Mutating a nanobody against YukD

The target is YukD from Acetatifactor: MAANKAIITLNLVSMGISHDLEVPLDISANELCAALFQRYMPDRDSDVQQYYLKSERPIALLRGERTLREYGLRDGSVINITR

The starting nanobody, numbered sequentially along the chain, is: QVQLQESGGGLVQAGGSLRLSCAASGNSISSYDVGWYRQAPGKERELVASITTGGSTNYADSVKGRFTISRDNAKNTVYLQMNSLKPEDTAVYYCAAGPPGLSNLPFGIRPRPKYWGQGTQVTVSS

Structure prediction before any mutation:
């Protein structure tokens, strides 16, 4: 169902890597963060600083229990992992 | 930059076996994570098995214990051994490659590979 999912671009700027991801829109920002940090930031607990997801199209800091749909993410949105 | 070609599909009776091959050209497959995907008519394409550049494998629950993915970097080829085939395995099977991190993530998040083959039909009769 196209309305249930979106194709977004994940940028891992510090590694020079970009992934296209199909994401369900009805998952929360916390769920997205947990999945992406576990896969792509394996040493995140070795630092007192936390990583964050910042979107583009629209610009938002993705956190909490709001869904990706509620944030307005859609095909062509960009997500950056930032500190 | 890499071209992928599947082979080995065909018609097989339930309980039978097939081995699919994914031959790469244009660049070495050793630099990519590789996945086998399948798509039945009217259904979404799903990841069946993946293998990392380092040889770690992952499988969909529906095929665990029956399918085995492997890579032979010297032959620039990735394989899918399919045993104990069921009619539900009937689909077009695609080989796909992308940067490391190709296996499915929790919560239904699916990385999309950059390079795809044209597909090979597998039909399992009852």
């Amino acid at each position: 169902m196209a309305a249930n999912k979106a194709i977004i671009t994940l940028n891992l700027v510090s590694m020079g890597i970009s992934h296209d991801l199909e994401v369900p829109l009805d998952i929360s920002a916390n769920e997205l963060c947990a999945a992406l940090f576990q896969r792509y930031m394996p040493d995140r607990d070795s630092d007192v600083q936390q990583y964050y997801l910042k979107s583009e199209r629209p610009i938002a800091l993705l956190r909490g229990e709001r869904t990706l749909r509620e944030y307005g993410l859609r095909d062509g949105s960009v997500i950056n992992i930032t500190r | 930059q890499v071209q992928l070609q599947e082979s080995g599909g065909g018609l097989v009776q339930a309980g039978g076996s097939l081995r699919l091959s994914c031959a790469a050209s244009g660049n070495s497959i050793s630099s990519y994570d590789v996945g086998w995907y399948r798509q039945a008519p009217g259904k979404e394409r799903e990841l069946v098995a993946s293998i990392t550049t380092g040889g770690s494998t992952n499988y969909a629950d529906s095929v665990k214990g029956r399918f085995t993915i492997s890579r032979d970097n010297a032959k620039n080829t990735v394989y899918l051994q399919m045993n104990s085939l069921k009619p539900e395995d009937t689909a077009v099977y695609y080989c796909a490659a992308g940067p490391p991190g190709l296996s499915n993530l929790p919560f239904g998040i699916r990385p999309r590979p950059k390079y795809w083959g044209q597909g090979t039909q597998v039909t399992v009769s009852s």

Every structure and binding outcome here is computed, and nothing has been measured.

Judged against the starting nanobody, R110K confers essentially no change in predicted binding. Position 110, in CDR3, forms a backbone-to-backbone hydrogen bond with target E22 and sits near the like charge of target K5. Lysine preserves both features but merely rests against E22, where arginine makes a salt bridge, so that bridge seems dispensable. The starting design remains the parent, the best so far and the base for further mutations.

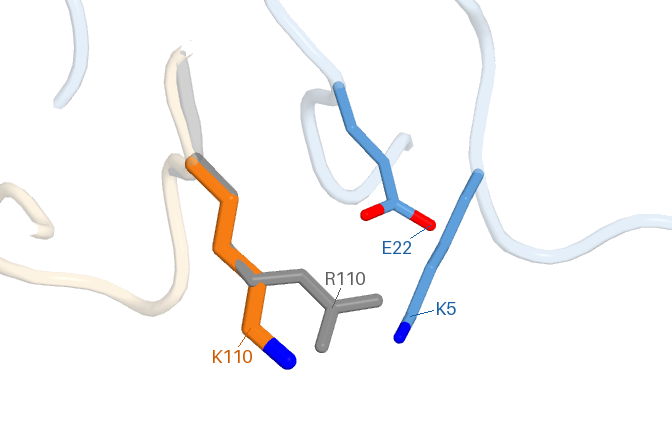
R110K beside target K5 and E22, with the old side chain gray, the new one orange and target residues blue. Only one of the repeated predictions is pictured each time, with dashes for its possible hydrogen bonds; some don't hold up in repeat predictions, and the text doesn't count them.

P99A+L105N+G108L is predicted to destabilize the complex severely. A99 only grazes target H19, where proline packed, N105 gives up leucine's contact with target R39, and L108 stays as peripheral as glycine. The nanobody shifts, losing hydrogen bonds from its G101 to target Y40 and from its S103 to R39. The loop may have changed shape, but no single mutation can be blamed.

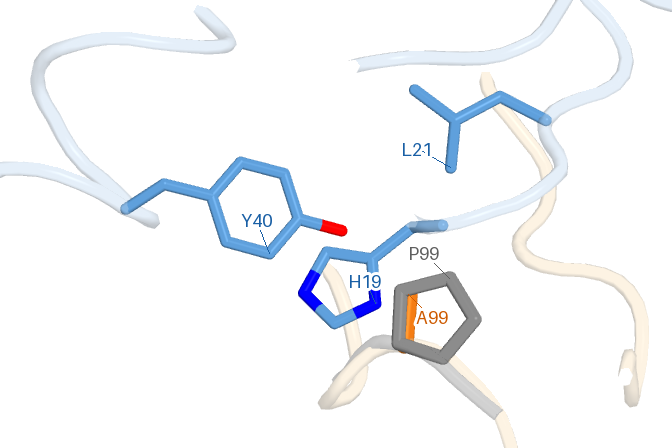
P99A near target H19, L21 and Y40, with the old binder laid onto the new pose.

The P100N+S103E+P106V+F107H variant's predicted affinity rises above the parent's. N100 packs and hydrogen-bonds with target H19, replacing proline's backbone bond. On the target's helix, E103 keeps only the backbone bond to R39, V106 covers A35 as proline did, and H107 holds I27 and E31 but lets go of A35. Binder P99 and G101 lose contacts too, so the contacts don't readily explain the gain. These mutations together make the new parent.

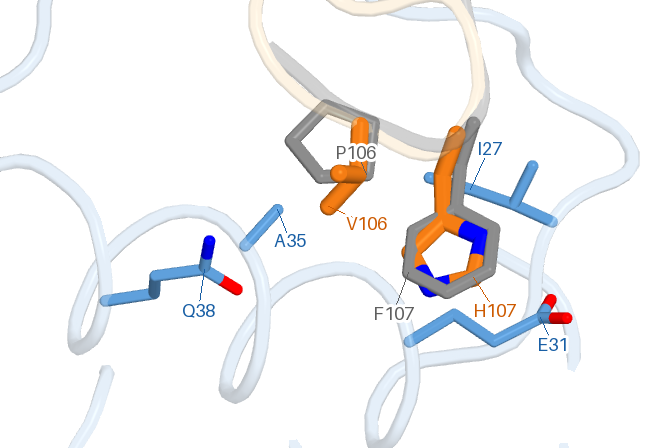
F107H and P106V with target I27, E31, A35 and Q38.

As for R110F, the binder ends up binding far worse in the prediction, with no reliable pose. The parent's arginine lies against target E22 and bonds to its backbone. Since lysine was tolerated earlier, a rigid, uncharged ring probably suits this polar spot less than a long, flexible, basic side chain.

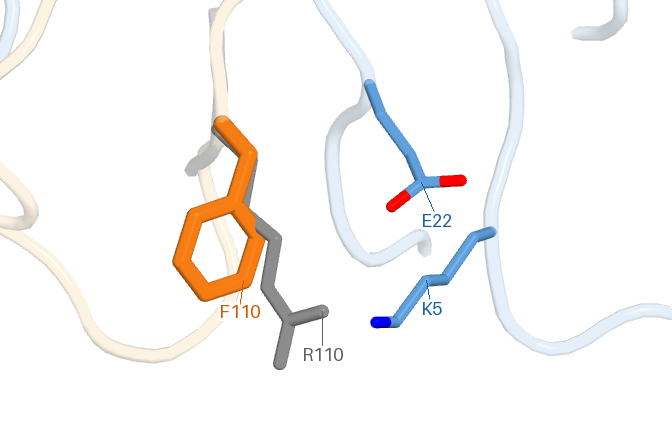
R110F beside target K5 and E22.

Carrying N100Y+I109P+R110V+R112Y, the binder is badly impaired in predicted binding and cannot be placed with confidence. In the parent, N100 bonds to target H19, I109 packs among target L21, V23, I27 and L32, and R110 and R112 pair with the backbone of target E22 and D20. Proline could distort this pairing, though position 110 has already proved sensitive alone.

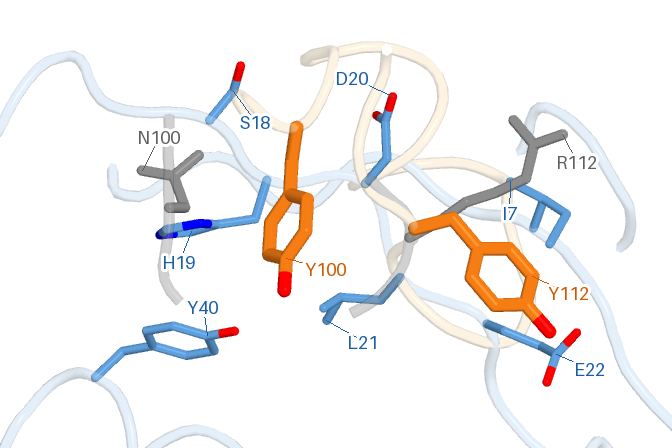
N100Y and R112Y near target I7, H19, D20 and E22, with the variant laid onto the parent's pose.

Compared with the parent, H107Q confers greatly diminished predicted binding. Histidine touches both I27 in a target loop and E31 on the helix, while glutamine reaches only E31. The original phenylalanine also covered both, which suggests that a flat ring fits here better than a flexible amide.

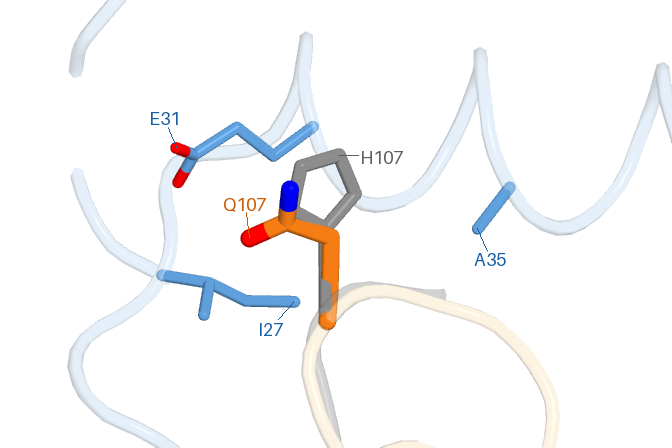
H107Q with target I27, E31 and A35.

L105G+V106A+H107I strongly destabilizes the modelled complex, leaving no trustworthy pose. The parent's L105 lies on target L36 and R39, V106 on A35, and H107 on I27 and E31. Trimming two side chains and removing the ring plausibly leaves too little to hold the helix.

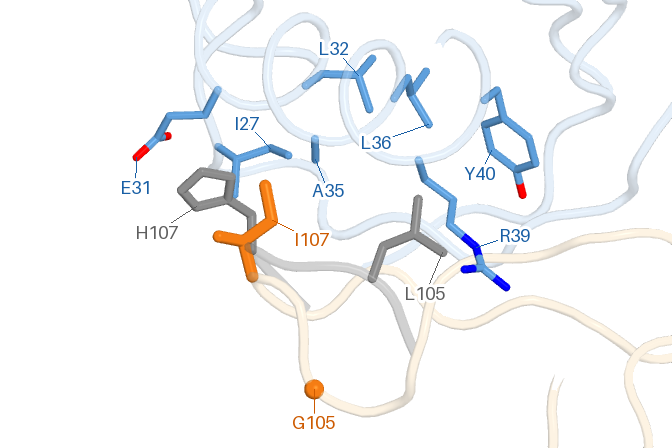
H107I and L105G with target I27, E31, L36 and R39.

The R110S+P111R+R112H variant's predicted affinity sinks far below the parent's, and its placement is uncertain. These positions normally run along the target's strand, from D20 to E22. Serine removes the long basic side chain at 110, and R111 puts a charge where proline meets hydrophobic target L21. Either could be costly.

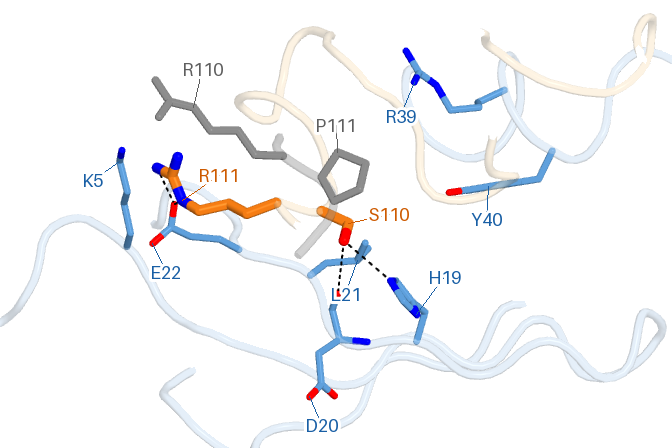
R110S and P111R with target K5, D20, L21 and E22.

With L102I+L105Y+H107R+G108H, the binder is expected to bind much worse, again without a dependable pose. Parent residues L102 and G108 hardly reach the target, whereas L105 and H107 lie against its helix. Added bulk may crowd the loop, and arginine lacks the ring at 107, but these effects can't be separated.

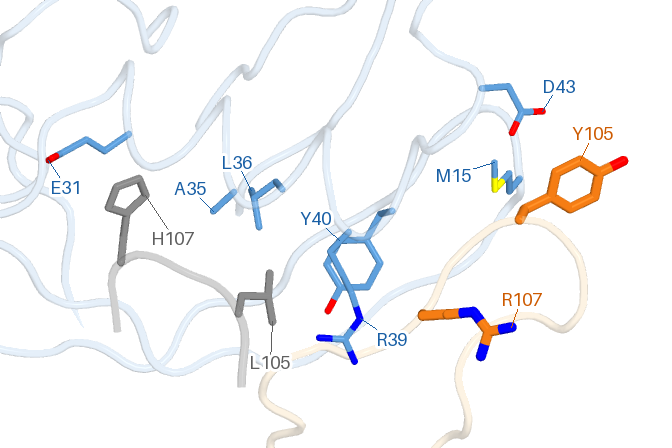
L105Y and H107R near target E31, A35, L36 and R39, with the variant laid onto the parent's pose.

Carrying G101F+L105F+P111L+R112K, the binder is heavily impaired in predicted binding. F105 spreads beyond leucine's contacts onto target L21, A35 and Y40, L111 adds target H19, K112 keeps arginine's contacts, and F101 finds no lasting partner. Meanwhile, the salt bridge from framework E44 to target K5 disappears, and N100 trades its H19 hydrogen bond for a backbone bond to R39. Broader hydrophobic contact evidently doesn't guarantee a better fit.

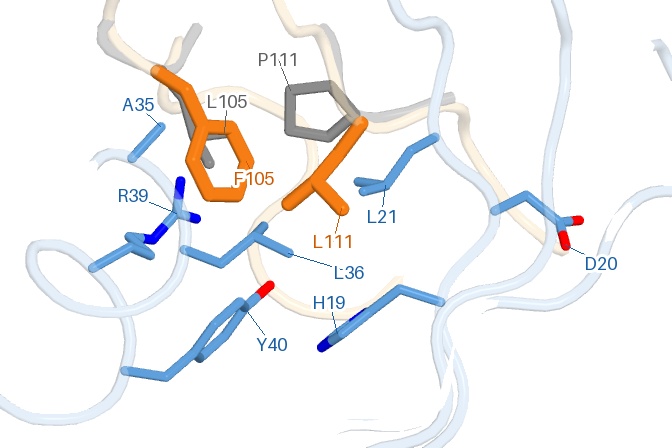
L105F and P111L with target H19, L21, A35, R39 and Y40.

Judged against the parent, V106N+G108S+I109T confers much weaker predicted binding and no credible pose. Polar groups replace V106, which covers target A35, and I109, which sits on the hydrophobic patch around L21 and V23. Burying them without hydrogen-bond partners would be unfavorable, and serine may also restrict the turn at G108.

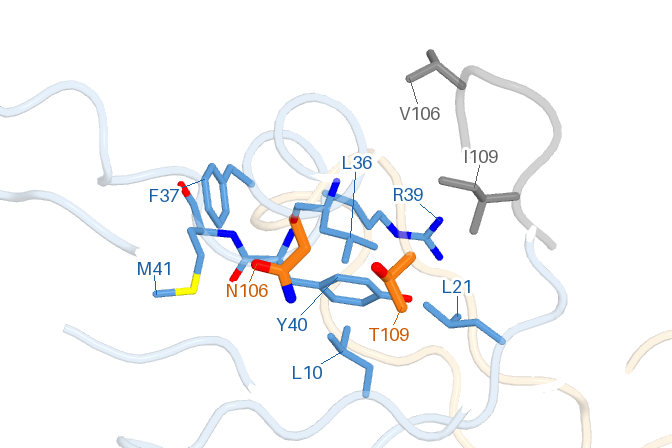
I109T and V106N near target L21, L36, R39 and Y40, with the variant laid onto the parent's pose.

I109V+P111V+R112I stabilizes the predicted complex. V109 retains target L21 and V23 but releases I27 and L32. V111 adds H19 to proline's contact with L21, and I112 adds L21 and E22 while keeping I7 and the backbone pairing with D20. Elsewhere, binder N104 gains a backbone bond to target R39, and N100 loses its H19 bond but touches target I17. Valine and isoleucine favor extended backbones, which may help CDR3 lie along the target's strand. This becomes the parent.

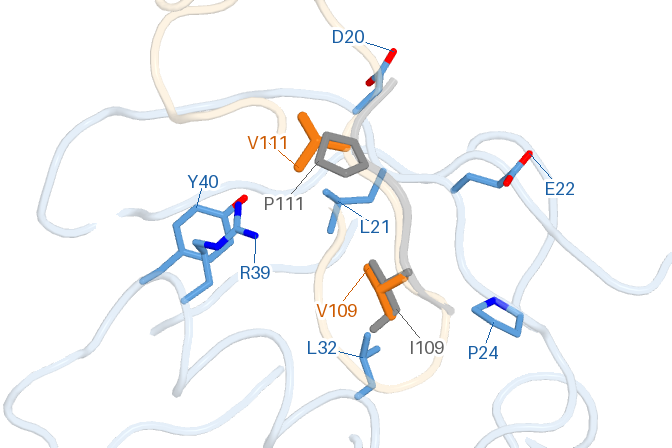
I109V and P111V with target D20, L21, E22 and R39.

The I112R variant's computed affinity falls well below this parent's. Restoring arginine keeps target I7 and the D20 pairing but loses the packing with L21 and E22, and binder E103 and N104 lose their backbone bonds to R39. This isolates isoleucine as important in the current loop, probably because its compact branched shape fits the strand.

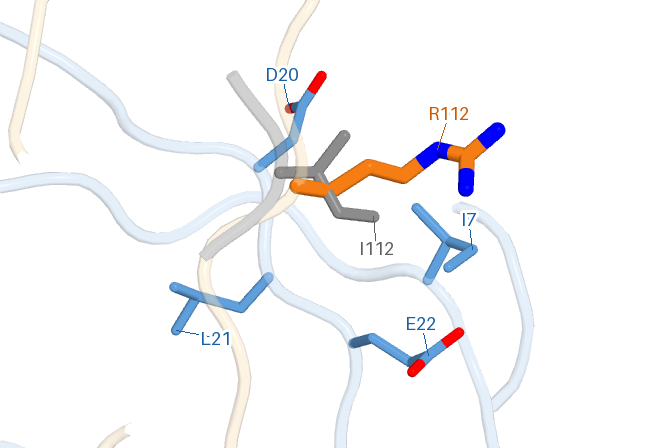
I112R with target I7, D20, L21 and E22.

As for V111Y, predicted binding ends up far worse. Tyrosine keeps valine's contacts with target H19 and L21 and even adds a hydrogen bond to Y40. However, binder E103 and N104 lose their bonds to R39, and N100 leaves I17. The large ring may push the rest of the loop away.

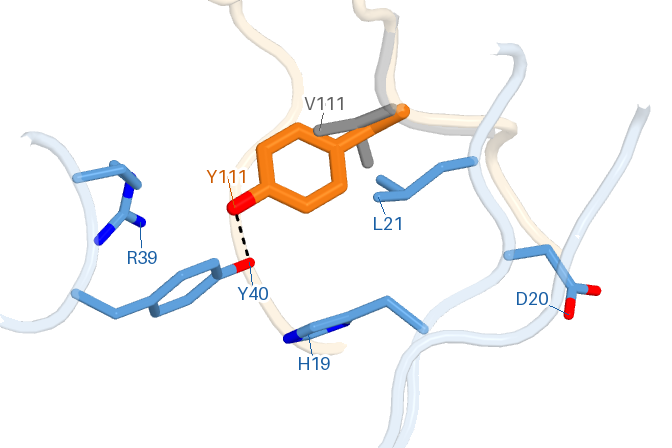
V111Y with target H19, L21, R39 and Y40.

Carrying L105E, the binder is improved in predicted binding. Leucine packed against target A35, L36 and R39, yet glutamate makes no consistent contact. Around it, binder P99 regains H19, G101 regains its backbone bond to R39 and H107 returns to I27, although N100, E103 and V109 each lose a contact. The benefit may come from the loop settling differently, since no salt bridge to R39 appears. L105E is carried forward.

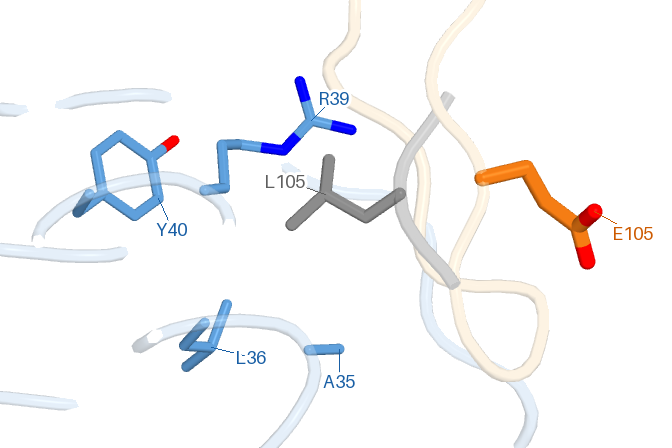
L105E with target A35, L36, R39 and Y40.

Relative to that parent, R110G confers sharply diminished predicted binding. The backbone bond to target E22 survives, but binder E44 loses its salt bridge with K5 and V111 leaves H19. Arginine's side chain has no steady target contact in this parent, so its role may be to support the loop, which flexible glycine would do poorly.

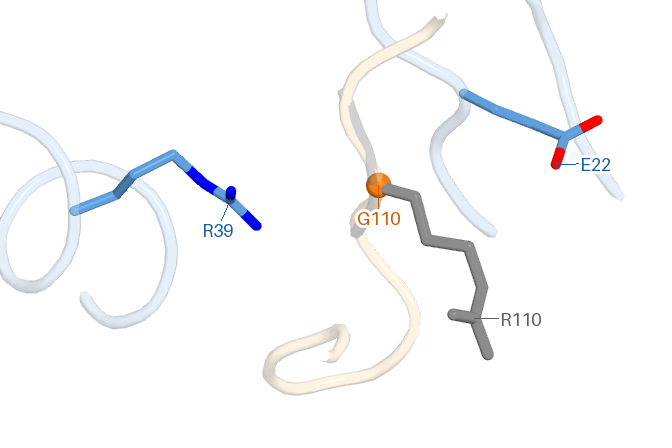
R110G with target E22 and R39.

N104Q+H107Y+G108K+I112N is predicted to destabilize the complex greatly, and no convincing pose emerges. The changes affect N104, whose backbone bonds to target R39, H107 on I27 and E31, the peripheral G108, and I112 on the strand. Losing isoleucine is a reasonable suspect given I112R, so this says little about tyrosine at 107.

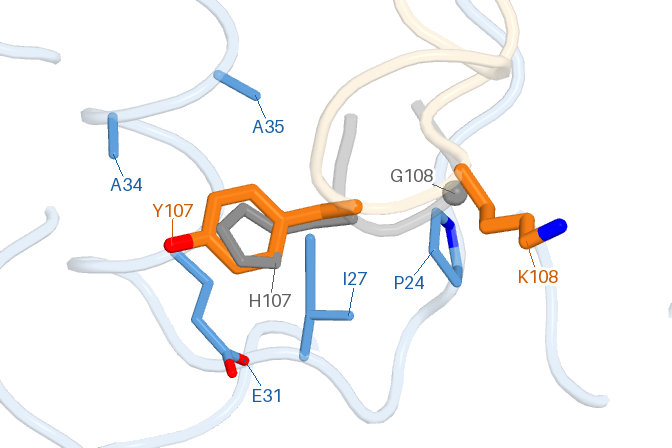
H107Y and G108K with target P24, I27, E31 and A35.

The V109I+V111L+I112R variant's predicted affinity drops far below the parent's. The nanobody shifts, with I109 moving from valine's site on target V23 and A35 to L21, P24, I27 and L32. L111 keeps only R39, and R112 abandons the D20 pairing for backbone bonds to R39 and Y40. Binder K114 finds target L12, M15 and Y40, but E44, P99 and G101 lose their contacts. I112R was already harmful alone, so the other mutations' share is unclear.

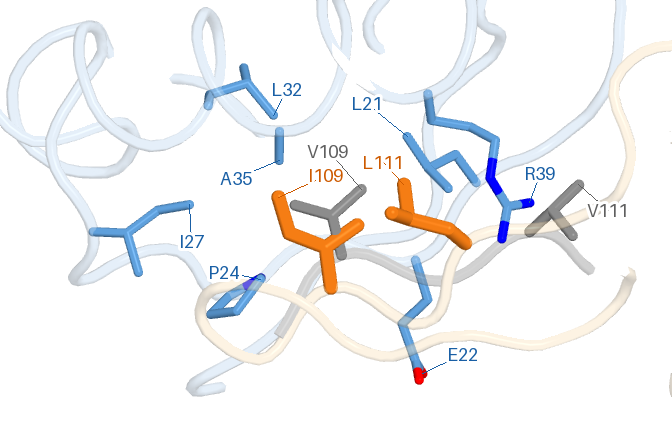
V109I and V111L with target L21, P24, I27, L32 and R39.

The best design overall is P100N+S103E+L105E+P106V+F107H+I109V+P111V+I112, where I112 replaces the original R112. It has a confidently modelled interface and far better predicted binding than the start. Its sequence is: QVQLQESGGGLVQAGGSLRLSCAASGNSISSYDVGWYRQAPGKERELVASITTGGSTNYADSVKGRFTISRDNAKNTVYLQMNSLKPEDTAVYYCAAGPNGLENEVHGVRVIPKYWGQGTQVTVSS

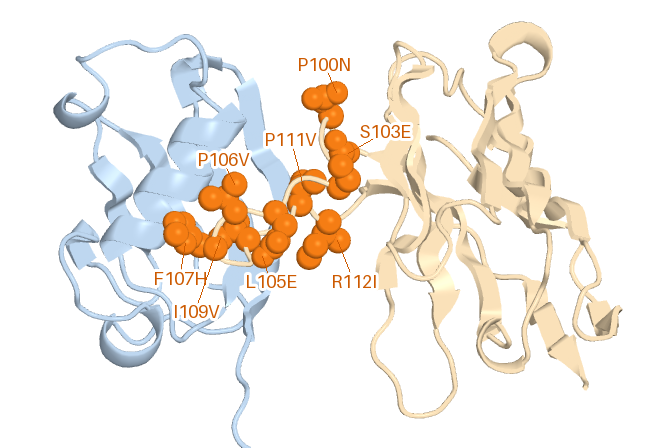
The final complex, with the target pale blue, the binder pale orange and side chains that differ from the start as orange spheres.

The predictions favor a CDR3 that pairs with YukD's strand while covering the neighboring helix. Binder positions 110 and 112 supply backbone bonds to target E22 and D20. Position 110 does best with a long basic residue, and 112 with isoleucine against target I7 and L21. Compact hydrophobic side chains suit 109, on target V23 and A35, and 111, on H19, L21 and R39, though these valines were only introduced as part of a group.

On the helix side, the models favor a ring such as histidine at 107 over target I27 and E31, and glutamate over leucine at 105. The best design also keeps V106 on target A35, P99 on H19, backbone bonds from G101 and N104 to R39, and the framework salt bridge from E44 to K5. The predictions argue against glutamine at 107, phenylalanine or glycine at 110, tyrosine at 111, a return to arginine at 112, and extra bulk that gains local contacts at the expense of the rest of the loop.